Designing a minibinder against 8-oxo-dGTP diphosphatase

The surface this binder covers on 8-oxo-dGTP diphosphatase combines aromatic and leucine side chains on strands with a nonpolar stretch of helix. Loops and a scattering of charged residues lie around them.

Target sequence: MVLVVAAALYDQQGRVLLAQRPEGKSMAGLWEFPGGKVEAGETPEQALVRELEEELGIRVDENSLKPITFASFGYPDFHLLMPLFGCECWEGDLHPREGQSFAWVSPQDLHTYPAPAADIPLFDVLSGKTSDSE

Starting binder, 93 residues: MKFSKKEIKELEKLFKKNEDVQEVLLDVLVAFSLGRAEGYKKIIDNSLRKFSKEELKAFYLAYKRSNGFPKKAEKFLRKVLKELFKEYGEEIN

Predicted complex (target, then binder):
């Protein structure tokens, strides 16, 4: 089981933050929700709080995270489960700590950003659309 | 391509700790399972080309051990991996 948590960070205009993978990384140039793997001994919420500080320099109360949806893909040797949590408030100045670029994206525009295949069902839910016009 | 028992253990360790290799494999599986693979083929190809020889071997071993690949994913991966391993003087089926 590969458990990866992701955050939809909302600004006051209802846009969500996407982070672009930098050059030199696998799948460079793709836009994704911030987040990461759940480590041993963590809840999904604890992992997300840790990842948001590591990647963005923000502090989030784990009790303020709201579950939105999840992506699930089963394969013979491993299974991906990726819960998406909503987050409307945080402390600290949001800034890139890992060389990523940011975009604040209105949900209806999510599918205009190239994303890893696993993020596409999450874009579908937030936008109310599918990406069949690709 | 065949690996010794020692090589298999080393490649399994590499796969387990290498998130980039795992992510590319997952992206192939997900993209083809969703029927959206055409838009991802170039990005997947480019990511595989950035792998070291050992990362590519770990990917190949994990791919060959997975029996749930869609037929189109298997065709795509076999073509790309055959080309990449040929650059190292190695052949795969």
């Amino acid at each position: 089981m590969v458990l990866v948590v992701a955050a939809a960070l909302y600004d006051q205009q209802g846009r969500v933050l996407l982070a672009q993978r930098p050059e030199g990384k696998s799948m460079a140039g793709l836009w994704e929700f911030p987040g990461g793997k759940v480590e041993a001994g963590e809840t999904p919420e604890q992992a997300l709080v840790r990842e948001l500080e590591e990647e963005l320099g923000i502090r989030v109360d784990e009790n303020s995270l709201k579950p939105i949806t999840f992506a699930s893909f089963g394969y013979p040797d491993f299974h991906l489960l990726m819960p998406l949590f909503g987050c409307e408030c945080w402390e600290g100045d949001l800034h890139p700590r890992e060389g990523q670029s940011f975009a604040w994206v209105s949900p209806q525009d999510l599918h205009t950003y190239p994303a890893p295949a696993a993020d596409i069902p999450l874009f579908d839910v937030l936008s109310g659309k599918t990406s069949d016009s690709e | 391509m065949k690996f010794s028992k020692k090589e298999i253990k080393e490649l399994e360790k590499l796969f387990k700790k290498n998130e980039d290799v795992q992510e590319v494999l997952l992206d192939v599986l997900v993209a083809f399972s969703l029927g959206r693979a055409e838009g991802y083929k170039k990005i997947i190809d480019n990511s595989l080309r950035k792998f070291s020889k050992e990362e590519l071997k770990a990917f190949y071993l994990a791919y060959k051990r997975s029996n749930g690949f869609p037929k189109k994913a298997e065709k795509f991966l076999r073509k790309v991996l055959k080309e990449l391993f040929k650059e190292y003087g190695e052949e795969i089926n």

The structures here are computed, and every effect on binding is a prediction drawn from a modelled interface, with nothing measured. Each trial is built on, and compared with, the best design so far, called the working design. Replacements are always in the binder, and target residues are labelled as such.

1. Y40H, in helix 3, would make binding much stronger on this prediction. The starting design has no reliable placement on the target, whereas the variant settles with H40 against target P116 and A117. With no earlier contacts to compare, it is unclear why the smaller, more polar ring helps in this sequence. This becomes the working design.

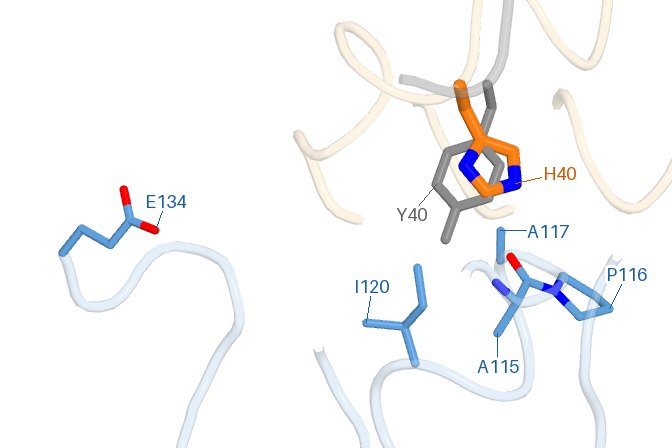
Y40H beside target A115, P116, A117 and I120, with the old side chain gray, the new one orange and target residues blue. Each close-up shows one of several predicted models, with close polar atoms joined by dashes; a bond that most other predictions lack is treated as absent in the text.

2. With L29A and L34V in helix 2 and G68E in a loop, the binder is predicted to bind less readily. Position 29 keeps target Y75 but loses F78, and position 34 keeps target F73 but loses P121. Position 68 only grazes target P76 either way, while binder N67 loses its contact with that proline. Shortening the leucines plausibly leaves nonpolar surface uncovered, though the replacements are not tested separately. None is kept.

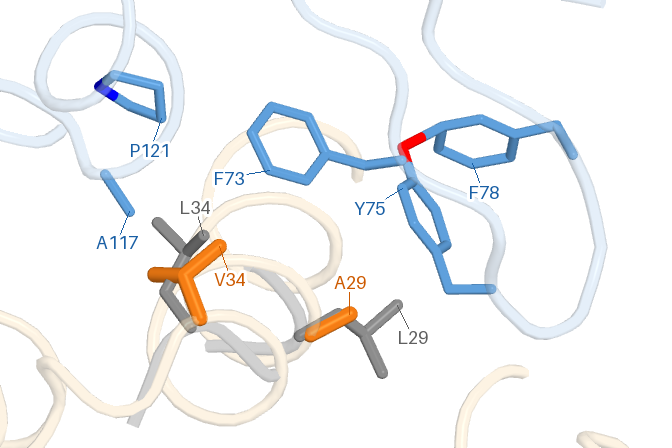
L34V and L29A with target F73, Y75, F78 and P121.

3. Combining L26I and V30I in helix 2 likely favors complex formation. V30 touches target F73 and A117, and the larger isoleucine also reaches target Y75 and A118. Position 26 keeps target F78 but gives up L80, and binder I43 picks up target M27. Fuller packing at position 30 may outweigh the loss at 26. Both replacements are carried forward.

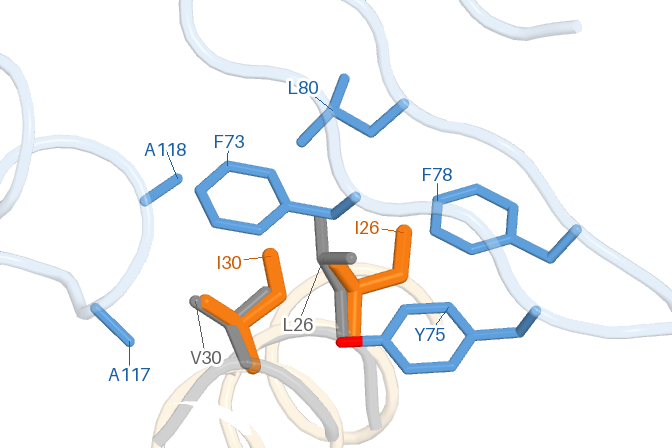
V30I and L26I among target F73, Y75, F78, L80, A117 and A118.

4. Following D20N, E23K and I30Q, all in helix 2, the binder is expected to bind far less tightly. It can no longer be placed with confidence. In the working design, binder D20 and E23 hydrogen-bond to target S26, and the glutamate also forms a salt bridge with target R21. Lysine would face a like charge there, and glutamine would put an amide in the nonpolar site of I30. Either could be responsible, and the set is dropped.

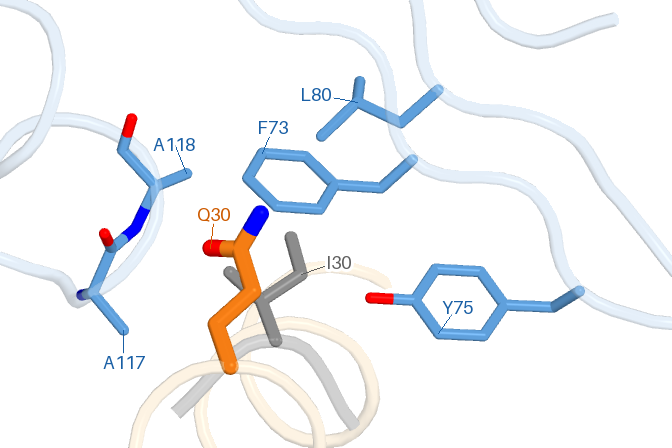
I30Q with target F73, Y75, L80, A117 and A118.

5. Computed for D27Y, L29K and I30V in helix 2, plus R36E in helix 3: much weaker binding. No dependable complex emerges, so only the old contacts offer clues. D27 hydrogen-bonds to the backbone of target A117, L29 and I30 lie against target Y75, and R36 pairs with target D124. The replacements disturb hydrogen bonding, packing and charge at once, so the cause cannot be singled out. The working design stands.

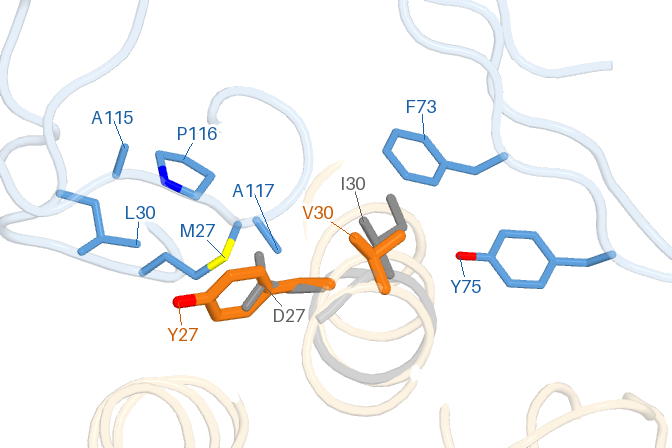
I30V and D27Y with target M27, F73, Y75, P116 and A117.

6. On this prediction, I30R alone would make binding much weaker. The binder again has no well-defined position. I30 sits among target F73, Y75, A117 and A118, a nonpolar site that probably cannot accommodate a long, charged side chain or repay the cost of taking it out of water. Isoleucine stays.

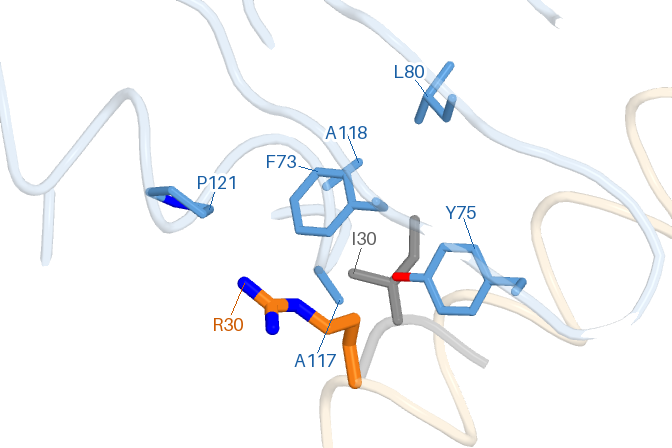
I30R with target F73, Y75, L80, A117, A118 and P121.

7. Given H40Y and K50L in helix 3, the binder is modelled as binding far less readily. H40 in the working design hydrogen-bonds to the backbone of target A115 and A117, and K50 forms a salt bridge with target E23. Leucine cannot make that bridge, and tyrosine undoes trial 1. Without a trustworthy structure for the variant, their shares are unknown. The pair is discarded.

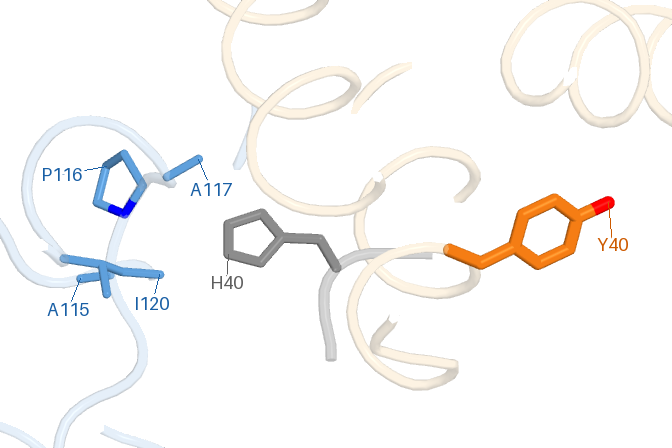
H40Y, with the variant laid onto the earlier design's pose, beside target A115, P116, A117 and I120.

8. The set E19D, E23D and D27E in helix 2, with H40Y, likely favors complex formation. D19 forms a salt bridge with target K37, which E19 only brushed, and D23 bridges to target K37 as well as R21. The longer E27 keeps its hydrogen bond to target A117 and adds packing against target P116 and A117. Y40 retains the histidine's backbone hydrogen bonds and also covers target P116. Elsewhere, binder D20 gains a bridge to target R21, while L34 loses target P121 and R36 loses target D124. Tyrosine is therefore workable at position 40, perhaps because of the adjusted acids. All four replacements are kept.

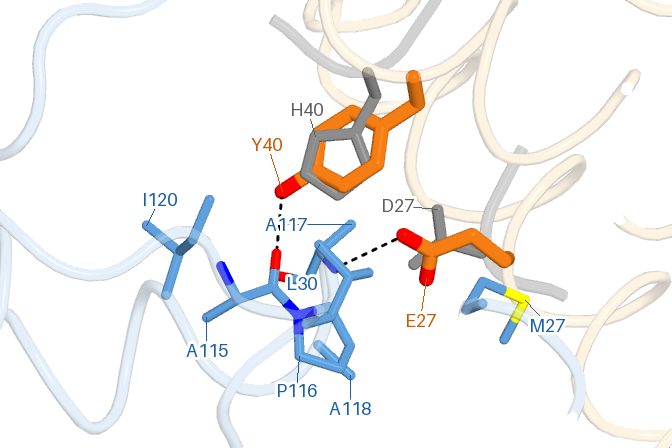
D27E and H40Y with target M27, A115, P116 and A117.

9. Following the reversal D19E, the binder is expected to bind about as tightly as the working design. The salt bridge to target K37 fades to a glancing contact, which suggests it is dispensable, possibly because binder D23 also pairs with that lysine. D19 is retained.

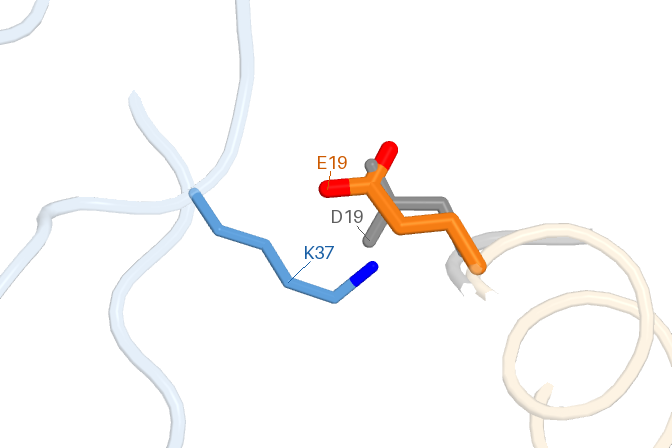
D19E beside target K37.

10. Computed for S66N in a loop and K72E in helix 5: essentially unaltered binding. S66 only skims target D77, and asparagine does little more, skimming target D77 and F78. Position 72 has no lasting contact with either charge. Neither position seems to contribute much in this design, and neither replacement is kept.

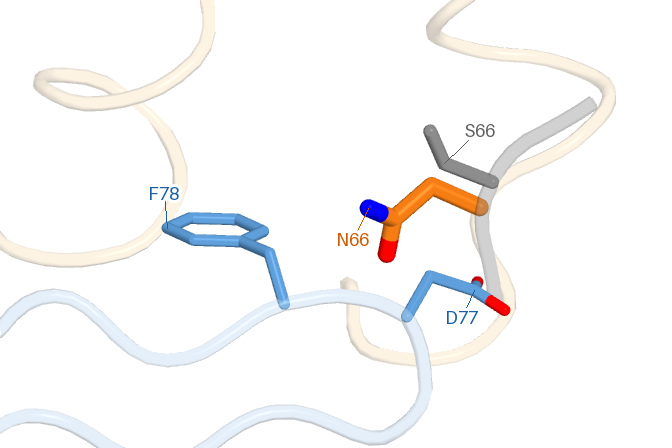
S66N near target D77 and F78.

11. D20N and L29V in helix 2, with the loop replacements G35P and N67D, would make binding much weaker on this prediction. N20 still hydrogen-bonds to target S26 but lacks the charge to bridge to target R21. D67 puts an acid beside target D77, where the asparagine side chain made a hydrogen bond. V29 keeps target Y75 and F78, and P35 trades a backbone hydrogen bond with target E134 for contact with target D132. The charge changes are plausible culprits, though packing also shifts along helix 2. The working design stands.

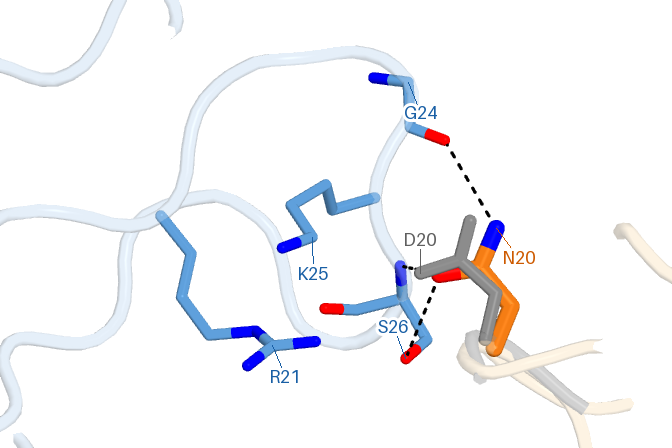
D20N with target R21, G24, K25 and S26.

12. With K42E in helix 3, the binder is predicted to bind much as before. Neither side chain makes a persistent target contact, which probably explains why the charge reversal is tolerated. The backbone of binder D20 loses a hydrogen bond to target S26 at no evident cost. K42 stays.

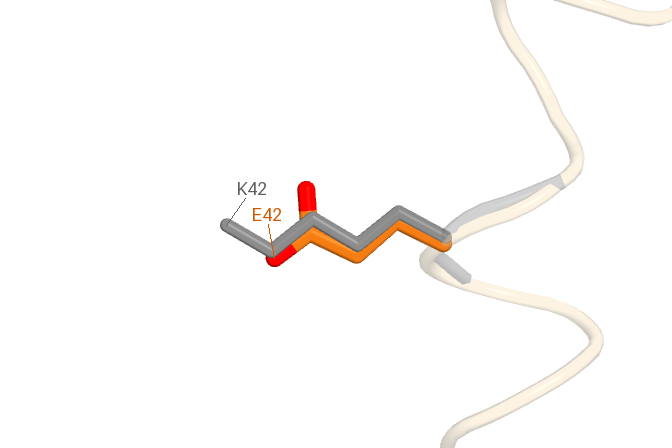
K42E, with no target residue close enough to be drawn.

13. E27M likely disfavors complex formation, and by a wide margin. Methionine keeps the packing against target M27, P116 and A117 but loses the hydrogen bond to the A117 backbone. Binder D20 also loses some hold on target K25 and S26, and S33 leaves target Y75. Since the local packing survives, the glutamate's carboxylate looks like the important part, presumably as an acceptor for a backbone NH. E27 stays.

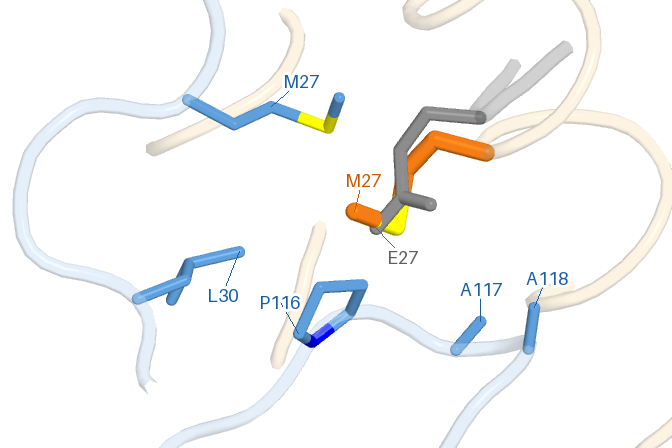
Binder E27M with target M27, L30, P116 and A117.

14. Following E27F, the binder is expected to bind far less tightly. The ring keeps the old packing and adds target L30, but it cannot replace the hydrogen bond to target A117. Binder D20 also loses its bridge to target R21, and new contacts at binder L29, L34 and R36 do not compensate. Extra nonpolar contact seems a poor substitute for these polar interactions, and the replacement is dropped.

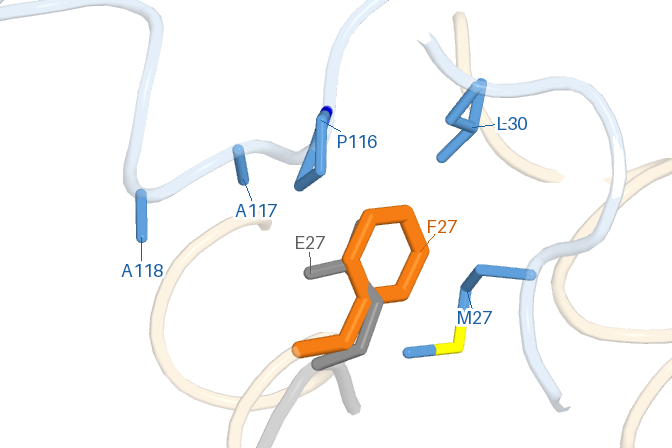
E27F with target M27, L30, P116 and A117.

15. Computed for L34M in helix 2, A37G in helix 3 and G68A in a loop: tighter binding. L34 touches only target F73, while the longer, flexible methionine also reaches target A117, I120 and P121. A68 rests against target Y75, where glycine merely grazed target P76. Position 37 makes no stable contact before or after. Binder S66 gains a hydrogen bond to target D77 as the N67 side chain loses its own. Better nonpolar coverage is a reasonable explanation, though no replacement is isolated. All three are carried forward.

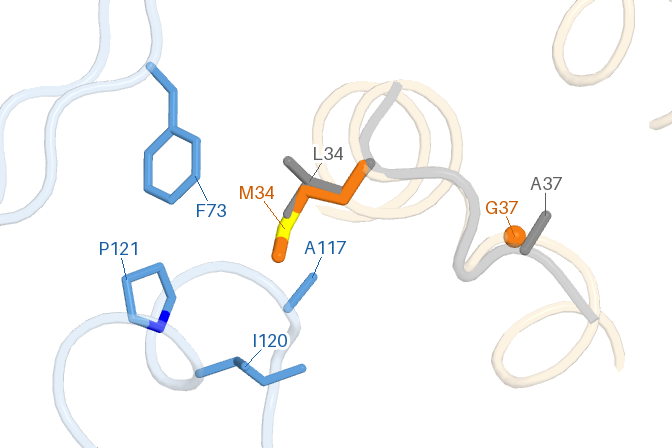
L34M and A37G with target F73, A117, I120 and P121.

16. On this prediction, S66N by itself would make binding much weaker. Asparagine lies against target P76 and D77 and bonds to the D77 backbone, giving up the serine's bond to that side chain. Binder D23 also loses its bridge to target K37, and S33 loses target Y75. The contrast with trial 10 may arise because serine now has a specific role, so replacing it unsettles the wider interface. S66 stays.

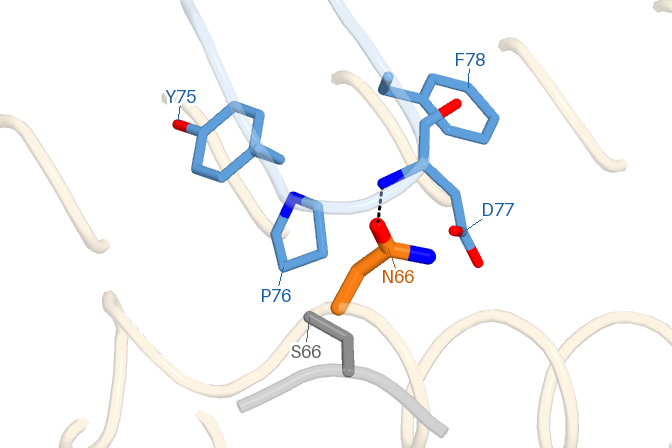
S66N, with the old binder laid onto the new pose, near target Y75, P76, D77 and F78.

17. Carrying E27M and S66N together with E54L in helix 4, the binder is modelled as binding less readily. Position 27 again loses its hydrogen bond to target A117, and position 66 loses its bond to target D77, leaving only a faint contact with target F78. Position 54 has no steady partner either way. The setback is smaller than for E27M or S66N alone, which the contacts do not explain. The set is discarded.

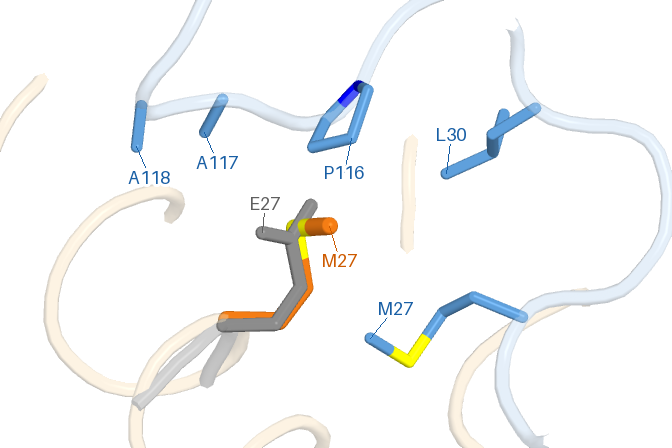
Binder E27M beside target M27, L30, P116, A117 and A118.

18. The combination of D20F, Y40H and A68G likely disfavors complex formation strongly. F20 lies against target K25 and S26 but forfeits the salt bridge to target R21 and the hydrogen bonds to S26. H40 keeps target A117 while losing A115 and P116, and G68 loses target Y75. Each replacement removes something, so none can be blamed alone. The working design is unchanged.

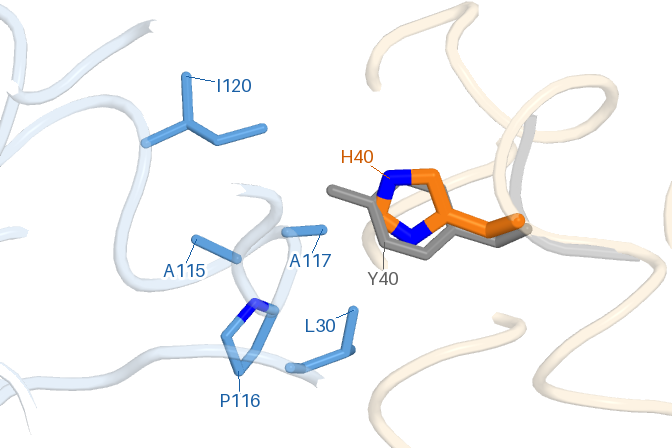
Y40H with target L30, A115, P116, A117 and I120.

The best design overall is the one from trial 15, which has a confidently modelled interface and is predicted to bind far better than the start. It carries E19D, E23D, L26I, D27E, V30I, L34M, A37G and G68A, with position 40 back at its original tyrosine.

Final sequence: MKFSKKEIKELEKLFKKNDDVQDVLIEVLIAFSMGRGEGYKKIIDNSLRKFSKEELKAFYLAYKRSNAFPKKAEKFLRKVLKELFKEYGEEIN

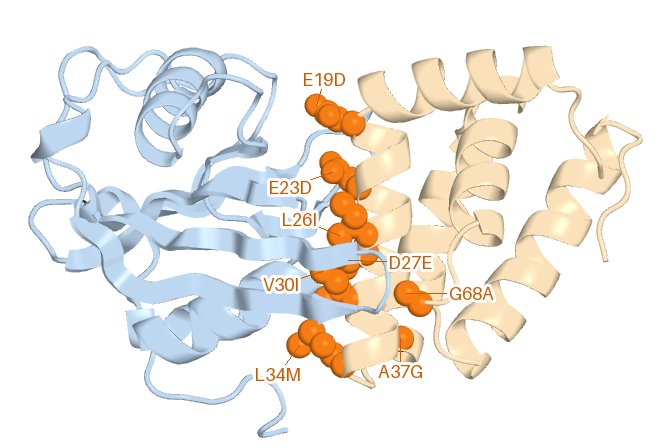
The final complex, with the target pale blue, the binder pale orange and the side chains that differ from the start as orange spheres.

For this target, the predictions favor a well-filled nonpolar face on binder helix 2. I30 is central, among target F73, Y75, L80, A117 and A118. I26 and L29 cover target F78, and M34 extends to target I120 and P121. Arginine at position 30 is strongly disfavored, and the set that shortens positions 29 and 34 also fares worse.

Around that face, they favor specific polar partners. Position 27 suits an acid that can hydrogen-bond to the backbone of target A117, which methionine and phenylalanine fail to do. Acids at binder 20 and 23 meet target R21, with D20 also holding target S26 and D23 target K37, while position 19 accepts either acid. In the loop, the favored design has S66 bonded to target D77 and A68 against target Y75. On helix 3, K50 pairs with target E23, and position 40 lays a ring against target P116 and A117, with the choice of histidine or tyrosine apparently depending on the surrounding sequence.

The predictions argue against putting charge in the nonpolar center or trading hydrogen bonds for hydrophobic bulk. On evidence from combined replacements only, they also discourage removing the acids facing target R21 or adding one beside target D77.